The target was the protein GrpE from a Planctomycetota bacterium.

Its sequence: MPTPEPKPAPENEPQDAAQDQDQSNAPEADASAEDMVISAAEFAALKREAAEWKERCARSQAEFDNVRKRLRKEADEAGTRGVVRFVKPILGELDNLGRALASANPESFALFAQGVSMIQTSLQSVLANAGIETIPCEGLFDPAVHEAIAEQDSDLPRGTIVQVHRAGYRLKEQLVRAAQVVVSKGAEKPAG

The starting minibinder: SSIAEIKRRLQRARSREELLRILRELIRVLVRMFERIADIIEREIRRLRGDPGNSEKYREDVENYNIIRRVIRLLRDIIDILDRIIRS

Predicted complex (target, then binder):
């Protein structure tokens, strides 16, 4: 008698209580047989396949997350090593300043000031070696790297920098802070 | 609150921003200490001002004061540089 066709359960309903419909001893190919749910063996195979699929997805997601974590950690460690290489020479000169302070003597400020001046020079060299450089302030005002905060009368040509109010800096090729400068109004010509 | 404590924190730091912020804090402590020295020298300068018997010592104290003020300025500039690096 006719070929029965297993029929999946409706998609909208949970399969928590799979229908354990017993196949009758009758022929199985009619419309009733088509309403028969998946056999117990087929249902068990589907459940194993779904469990294996779910486990494969979980393993793949965990592996993906581990790779993502490792890449993020490697980037953070490289950035930290670069910062440590930047900080260590500066810290060395700050330690020297601290030692100079510990040896300060009100009766002998000249020796203290001389020591501080030498450490200041070393610290400037350390900053330069780290790529921190002062903005040159000789010659004409350059709005790319200077900020004019005032003008004054001067014998120098108009727009010439006559005073540095605050040093400017760049880190390698990036401007960190513009120099604040006073520029010349130009030489005043005699009235007559 | 000592420089040694700040240095220990710096050695334990594990991130770029943490390292730079600890360094900035150390520099701020040094700035305050150097400002106290500058204040001591400035008071001595005021005491010696207008005393012709001490004109040499007056000039020495002024020179020493200016040296200390220059290092304070450099340290403050480094703080400003660090602030801009941290924000970038």
């Amino acid at each position: 008698m006719p070929t029965p066709e297993p029929k999946p359960a409706p998609e909208n309903e949970p399969q928590d209580a799979a229908q354990d419909q017993d196949q009758s001893n009758a022929p199985e190919a009619d419309a009733s047989a088509e309403d028969m749910v998946i056999s117990a063996a087929e249902f068990a195979a589907l459940k194993r396949e779904a469990a294996e699929w779910k486990e494969r997805c979980a393993r793949s997601q965990a592996e993906f997350d581990n790779v993502r974590k490792r890449l993020r950690k490697e980037a953070d460690e490289a950035g930290t090593r670069g910062v440590v290489r930047f900080v260590k020479p500066i810290l060395g000169e700050l330690d020297n300043l601290g030692r100079a302070l510990a040896s300060a003597n009100p009766e002998s400020f000249a020796l203290f000031a001389q020591g501080v001046s030498m450490i200041q020079t070393s610290l400037q060299s350390v900053l330069a070696n780290a790529g921190i450089e002062t903005i040159p302030c000789e010659g004409l005002f350059d709005p790319a790297v200077h900020e004019a905060i005032a003008e004054q009368d001067s014998d120098l040509p108009r727009g010439t920098i006559v005073q540095v109010h605050r040093a400017g800096y760049r880190l390698k090729e990036q401007l960190v802070r513009a120099a604040q400068v006073v520029v010349s109004k130009g030489a005043e010509k005699p009235a007559g | 609150s000592s420089i040694a404590e700040i240095k220990r924190r710096l050695q334990r730091a594990r991130s770029r921003e943490e390292l730079l912020r600890i360094l900035r804090e150390l520099i701020r402590v040094l700035v305050r200490m150097f400002e106290r020295i500058a204040d001591i020298i400035e008071r001595e300068i005021r005491r010696l001002r207008g005393d012709p018997g001490n004109s040499e010592k007056y000039r020495e104290d002024v020179e020493n004061y200016n040296i200390i003020r220059r290092v304070i300025r450099l340290l403050r500039d480094i703080i400003d540089i660090l602030d801009r690096i941290i924000r970038s």

Every structure here, and the effect of every change, was inferred from computational predictions rather than measured.

## Candidate 1: V71A

The complex with the binder bearing V71A was predicted to be looser than with the starting design, our first reference. In the binder's second helix, V71 had rested against the target's L97, V116 and Q120. Alanine reached only Q120, and the binder shifted. The smaller side chain probably left that hydrophobic patch less well filled in this design, and the change was dropped.

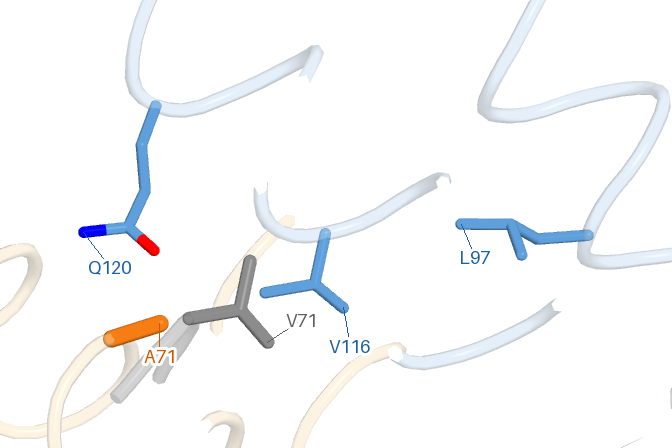
V71A beside target residues L97, V116 and Q120, with the old side chain in gray, the new one in orange and the target's residues in blue. Here and below, any dashes link polar atoms that lie close in one sampled model; only those that persist from model to model count as bonds in the text.

## Candidate 2: M33I/F34L

For M33I/F34L, the predicted consequence for complex formation was a large loss. Both positions lay in the binder's first helix. Isoleucine at 33 still met the target's L101, but where F34 had spanned the target's L97, L101, F112 and V116, leucine kept only F112. Losing the broad ring may have contributed, though the two changes were not separated. Neither was kept.

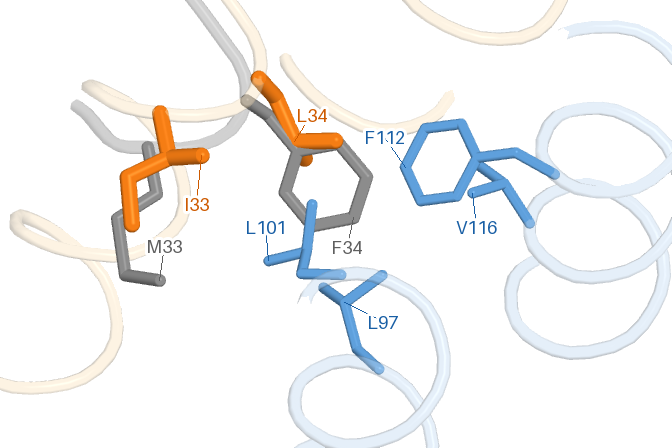
M33I/F34L with target residues L97, L101, F112 and V116.

## Candidate 3: N64S

The N64S variant seemed, in the prediction, to bind more strongly than the reference. Asparagine at this second-helix position had lain against the target's A113, whereas serine lay against its F109. Perhaps the shorter side chain let the helix settle closer to that aromatic ring. This candidate became the reference.

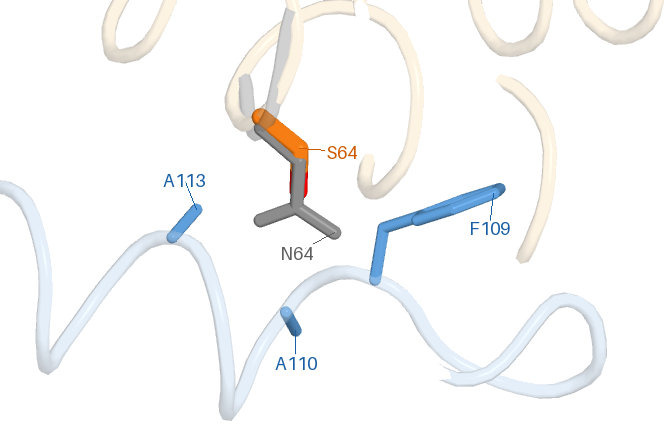
N64S with target residues F109, A110 and A113, the old binder superimposed on the new pose.

## Candidate 4: I67K

With I67K, the binder was predicted to hold the target about as firmly as before. Lysine preserved this second-helix position's contacts with the target's A113 and S117, presumably through the hydrocarbon part of its side chain. It also formed a hydrogen bond to the target's Q114, but that brought no clear benefit, so isoleucine stayed.

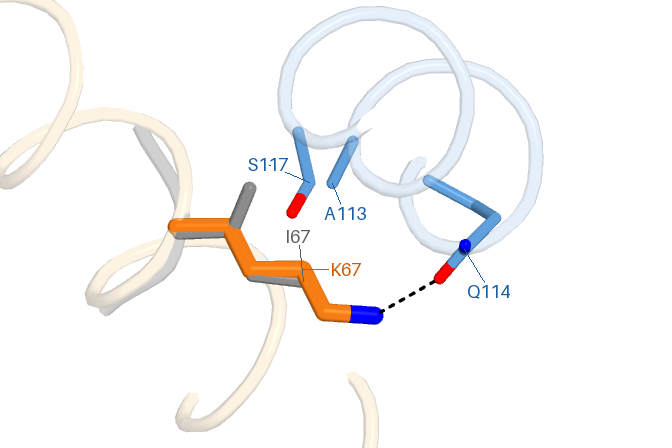
I67K beside the target's A113, Q114 and S117.

## Candidate 5: I68T/V71A

In the I68T/V71A variant, predicted recognition of the target was poorer. The binder's I68 had nestled against the target's F112 and V116, and threonine merely grazed F112. One turn along, alanine at 71 lost the target's L97 and hardly reached V116 or Q120. Shrinking both side chains probably thinned the hydrophobic face of the second helix, and the pair was discarded.

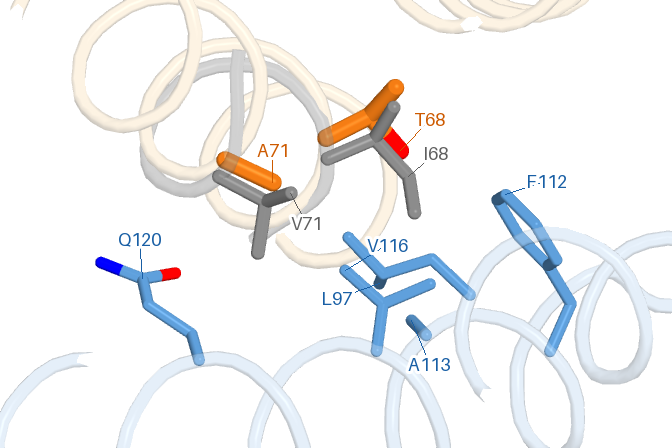
I68T/V71A with target residues L97, F112, A113, V116 and Q120.

## Candidate 6: I41F

I41F yielded a binder expected to grip the target less firmly than the reference. Late in the first helix, phenylalanine touched the target's F109 as isoleucine had, but the binder moved and its S64 lost contact with F109. The larger ring may have crowded that site, so I41 remained.

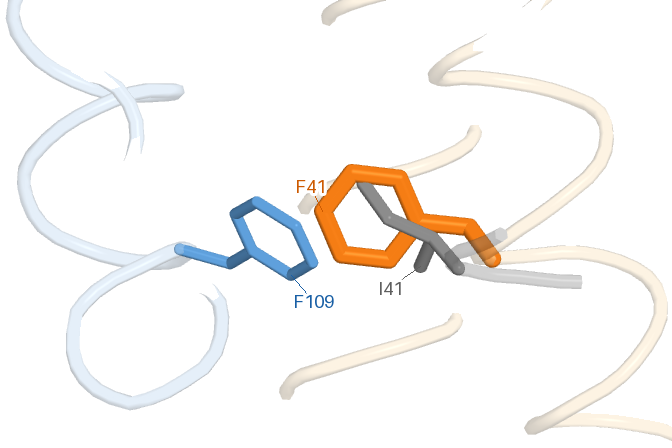
I41F next to the target's F109.

## Candidate 7: L30I/M33F

The complex with the binder bearing L30I/M33F was predicted to be far looser. In the first helix, isoleucine at 30 kept the target's W53 and L94 but lost L97. Phenylalanine at 33 met the same target residues as methionine: E49, A50, W53 and L101. The binder also shifted, parting its F34 from the target's L101 and its L75 from the target's L97. Both replacements were hydrophobic, which suggested a problem of shape in one or both. Neither was kept.

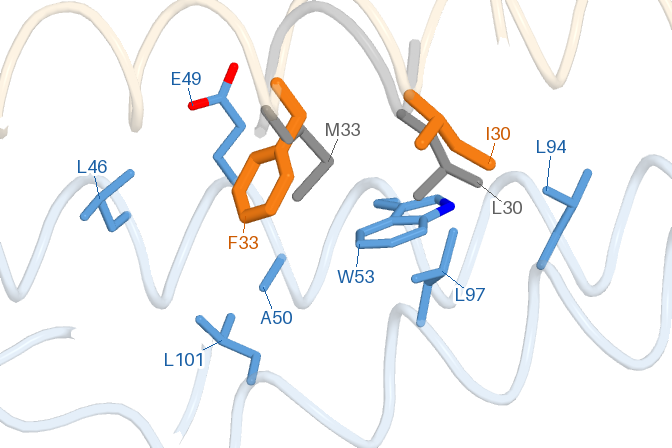
L30I/M33F among target residues L46, E49, A50, W53, L94, L97 and L101.

## Candidate 8: D80E

D80E made essentially no difference to predicted complex formation. Like aspartate, glutamate at this second-helix position formed salt bridges with the target's R166 and R177. It also leaned against R177, while the binder's R84 ceased to. Either acid apparently suited this positively charged patch, and the reference kept D80.

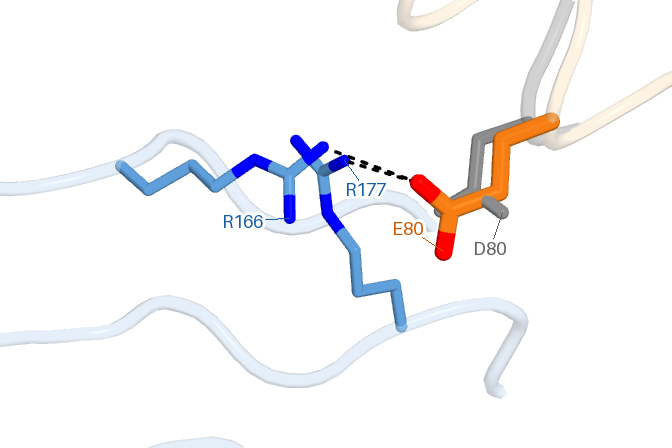
D80E with the target's R166 and R177.

## Candidate 9: R16L/L75F

The R16L/L75F variant appeared, as modelled, to bind far less strongly than the reference. The binder's R16, in the first helix, had touched the target's V83, and its L75, in the second, the target's L97. The variant could not be placed reliably on the target, so there were no new contacts to explain the loss. A ring at 75 may have been too bulky, but R16L could also have been responsible. Both were dropped.

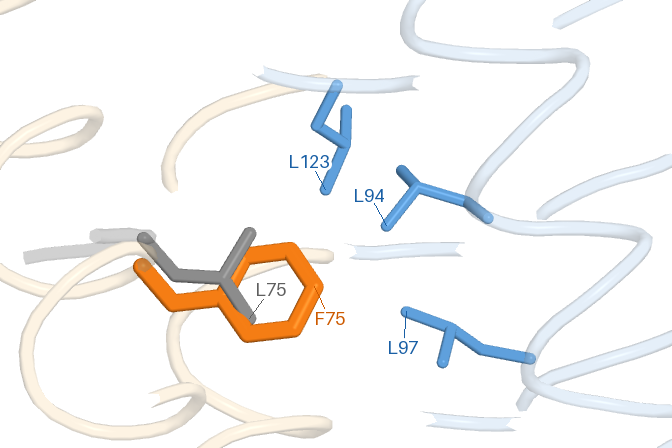
L75F with target residues L94, L97 and L123.

## Candidate 10: I22V/L75Y

With I22V/L75Y, the binder was predicted to hold the target much less firmly. Its I22, in the first helix, had made no consistent target contact, while its L75 had met the target's L97. Again no dependable arrangement emerged, and the reference stood. Both candidates with a ring at 75 had fared badly, which suggested limited room there, although each carried another change.

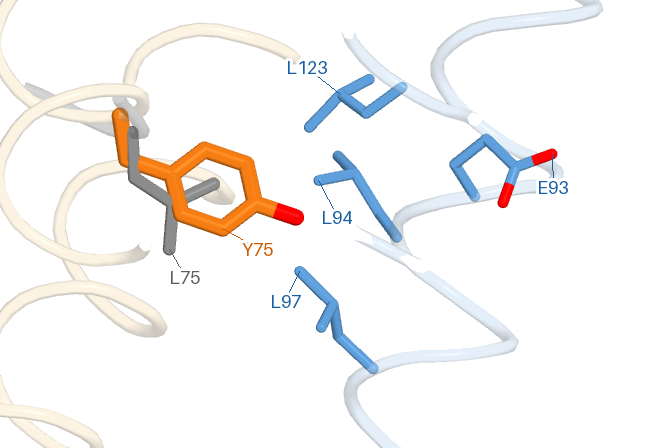
L75Y with target residues E93, L94, L97 and L123, the variant superimposed on the earlier design's pose.

## Candidate 11: I3L/R84F

In the I3L/R84F variant, predicted recognition of the target was better. Binder position 3 had no regular target contact before or after. Near the end of the second helix, R84 had hydrogen-bonded to the backbone of the target's V176 and lain against V176 and R177. Phenylalanine instead lay along the target's strand at Q174, L175 and V176.

The binder shifted, its R12 gaining a salt bridge to the target's D76 and its I85 reaching the target's F86. A flat ring covering the strand seemed the likelier source of the gain, though neither change was tried alone. Both went into the new reference.

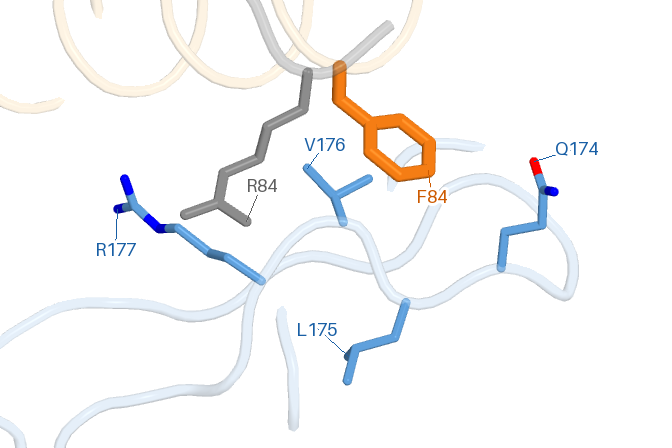
R84F beside target residues Q174, L175, V176 and R177.

## Candidate 12: D77E/I81K

D77E/I81K gave a binder expected to grip far less firmly than the reference. In the second helix, D77 had made a hydrogen bond to the target's Y169 and a salt bridge to its R177, while I81 had sat against the target's I132 and Y169. The variant's placement was too uncertain to read. Burying lysine's charge at a hydrophobic site could have been costly, as could lengthening a well-positioned acid. Neither change went forward.

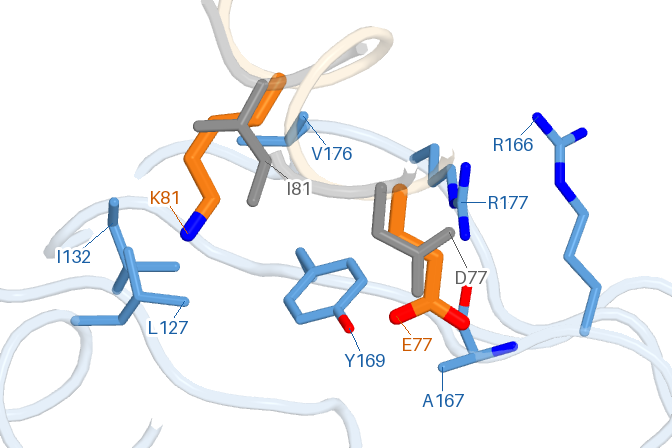
D77E/I81K with target residues L127, I132, R166, A167, Y169, V176 and R177, the variant overlaid on the earlier design's pose.

## Candidate 13: F34N

The complex with the binder bearing F34N was computed to be far looser. Phenylalanine had reached from the first helix to the target's L97, L101, F112 and V116, whereas asparagine only brushed L97 and V116, and the binder moved. This change came alone, so the loss could be traced to position 34: a small polar amide was probably a poor partner for that hydrophobic cluster. F34 stayed.

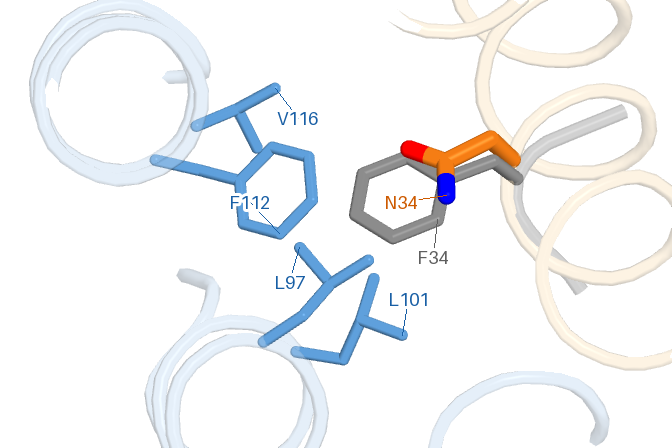
F34N with the target's L97, L101, F112 and V116.

## Candidate 14: F34L/V71A

For F34L/V71A, the prediction showed no real difference in complex formation. Leucine at binder position 34 kept the target's L97 and F112 but lost L101 and V116, and alanine at 71 only skimmed the target's V116 and Q120. The binder shifted, bringing its I37, E60 and L74 against the target's F109, A110 and Q120, respectively, while other contacts lapsed.

Recall that V71A alone, and F34L with M33I, had both lowered predicted binding in the starting design. Perhaps two smaller side chains let this later binder reseat itself, but the contacts did not settle the matter. The reference was unchanged.

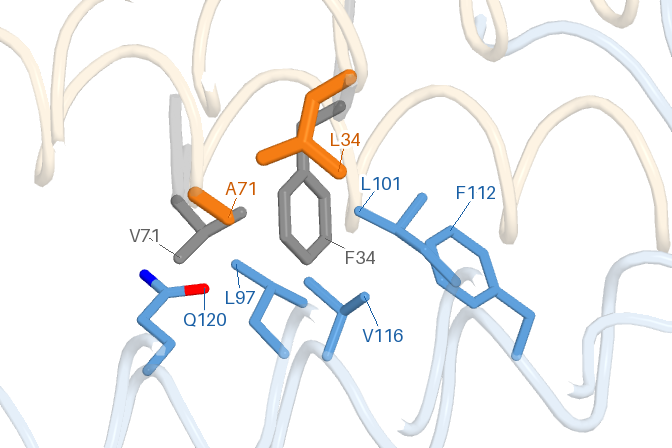
F34L/V71A with target residues L97, L101, F112, V116 and Q120.

## Candidate 15: L20G/I78A

The L20G/I78A variant seemed, in the prediction, to bind less strongly. The binder's L20, in the first helix, had touched the target's F86, and its I78, in the second, the target's L123 and L127. Neither replacement made lasting contact, and the binder shifted. Lost hydrophobic packing at either site was a plausible cause, and glycine may also have destabilized the helix. The pair was set aside.

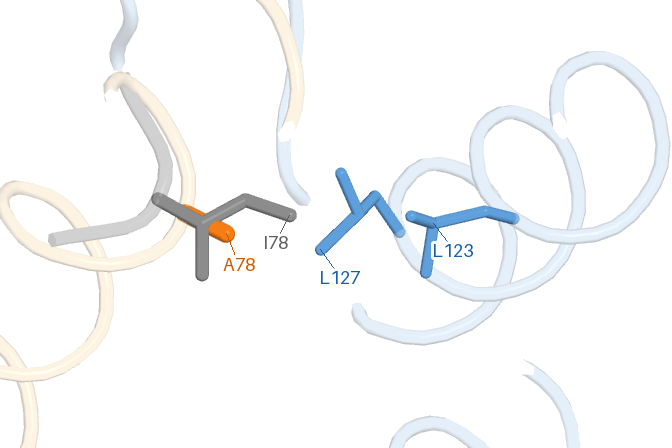
I78A beside the target's L123 and L127.

## Candidate 16: R70N

With R70N, the binder was expected to hold the target about as firmly as the reference. Arginine and asparagine alike only grazed the target's Q120 from the second helix. Although the binder moved and traded contacts elsewhere, this side chain seemed to contribute little, and the change was not adopted.

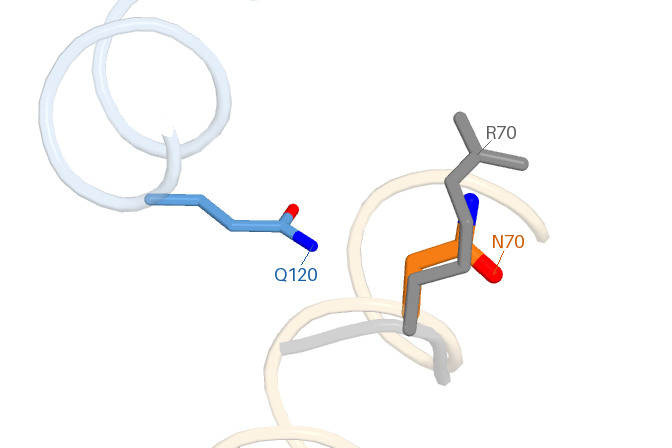
R70N near the target's Q120.

## Candidate 17: R43D

In the R43D variant, predicted recognition of the target was intact. Late in the first helix, R43 had formed a salt bridge with the target's E42, while aspartate found no consistent partner. That bridge was probably worth little, as is common where water competes for charges at the edge of an interface. The reference kept R43.

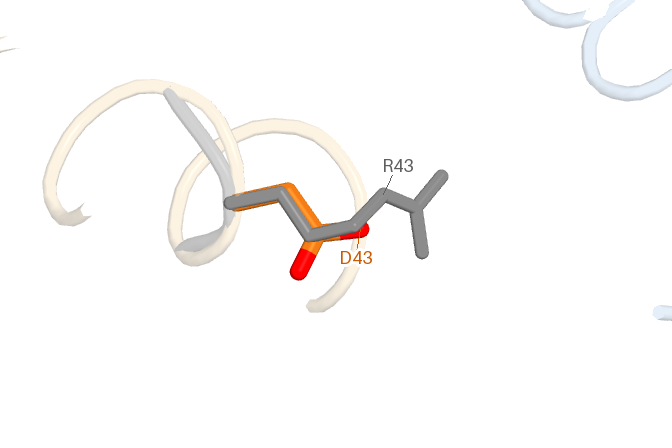
R43D, with the old binder overlaid on the new pose and no target residue near enough to draw.

## Candidate 18: F84I

F84I yielded a binder predicted to grip less firmly than the reference. Where phenylalanine had covered the target's Q174, L175 and V176, isoleucine reached only V176, and the binder's neighboring I85 lost the target's F86 and L171. Hydrophobicity alone apparently did not suffice at 84, where the ring's breadth seemed to matter. F84 was retained.

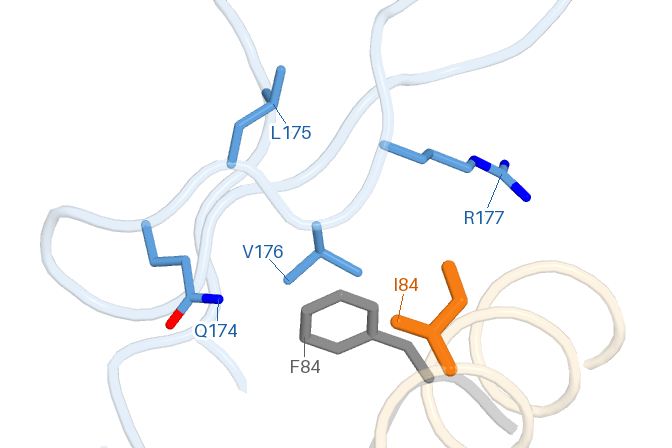
F84I with target residues Q174, L175, V176 and R177.

## The design and its lessons

The best design overall carried I3L/N64S/R84F. It was predicted to bind far better than the starting design, with a confidently modelled interface.

Its sequence: SSLAEIKRRLQRARSREELLRILRELIRVLVRMFERIADIIEREIRRLRGDPGNSEKYREDVESYNIIRRVIRLLRDIIDILDFIIRS

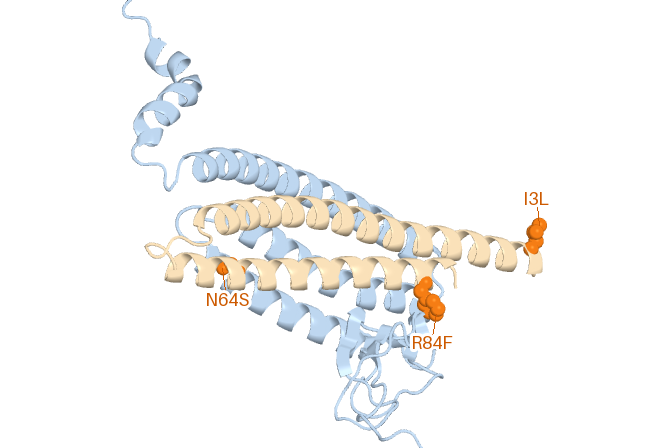
The whole final complex, with the target in pale blue, the binder in pale orange and the side chains that differ from the start as orange spheres.

So what did this target want from a binder? The predictions favored a hydrophobic face across both helices, centered on the target's L94, L97, L101, F112 and V116. Binder residues L30, M33, F34, I68, V71 and L75 supplied it, flanked by L20 and I78. Position 34 called for a sizeable nonpolar side chain, and leucine there and alanine at 71 were tolerated only in the candidate that combined them.

Beside the target's F109, the predictions preferred a small serine at binder position 64 and isoleucine over phenylalanine at 41. Along the target's strands, they favored an aromatic ring at binder position 84, accepted either acid at 80, and supported keeping the pairing of D77 with a hydrophobic I81. Binder positions 43, 67 and 70 were more forgiving.

The predictions argued against a small polar residue at 34 and, in most cases, against shrinking the hydrophobic side chains. Less conclusively, because the changes came in pairs, they also argued against rings at 75, lysine at 81 and reshaping positions 30 and 33.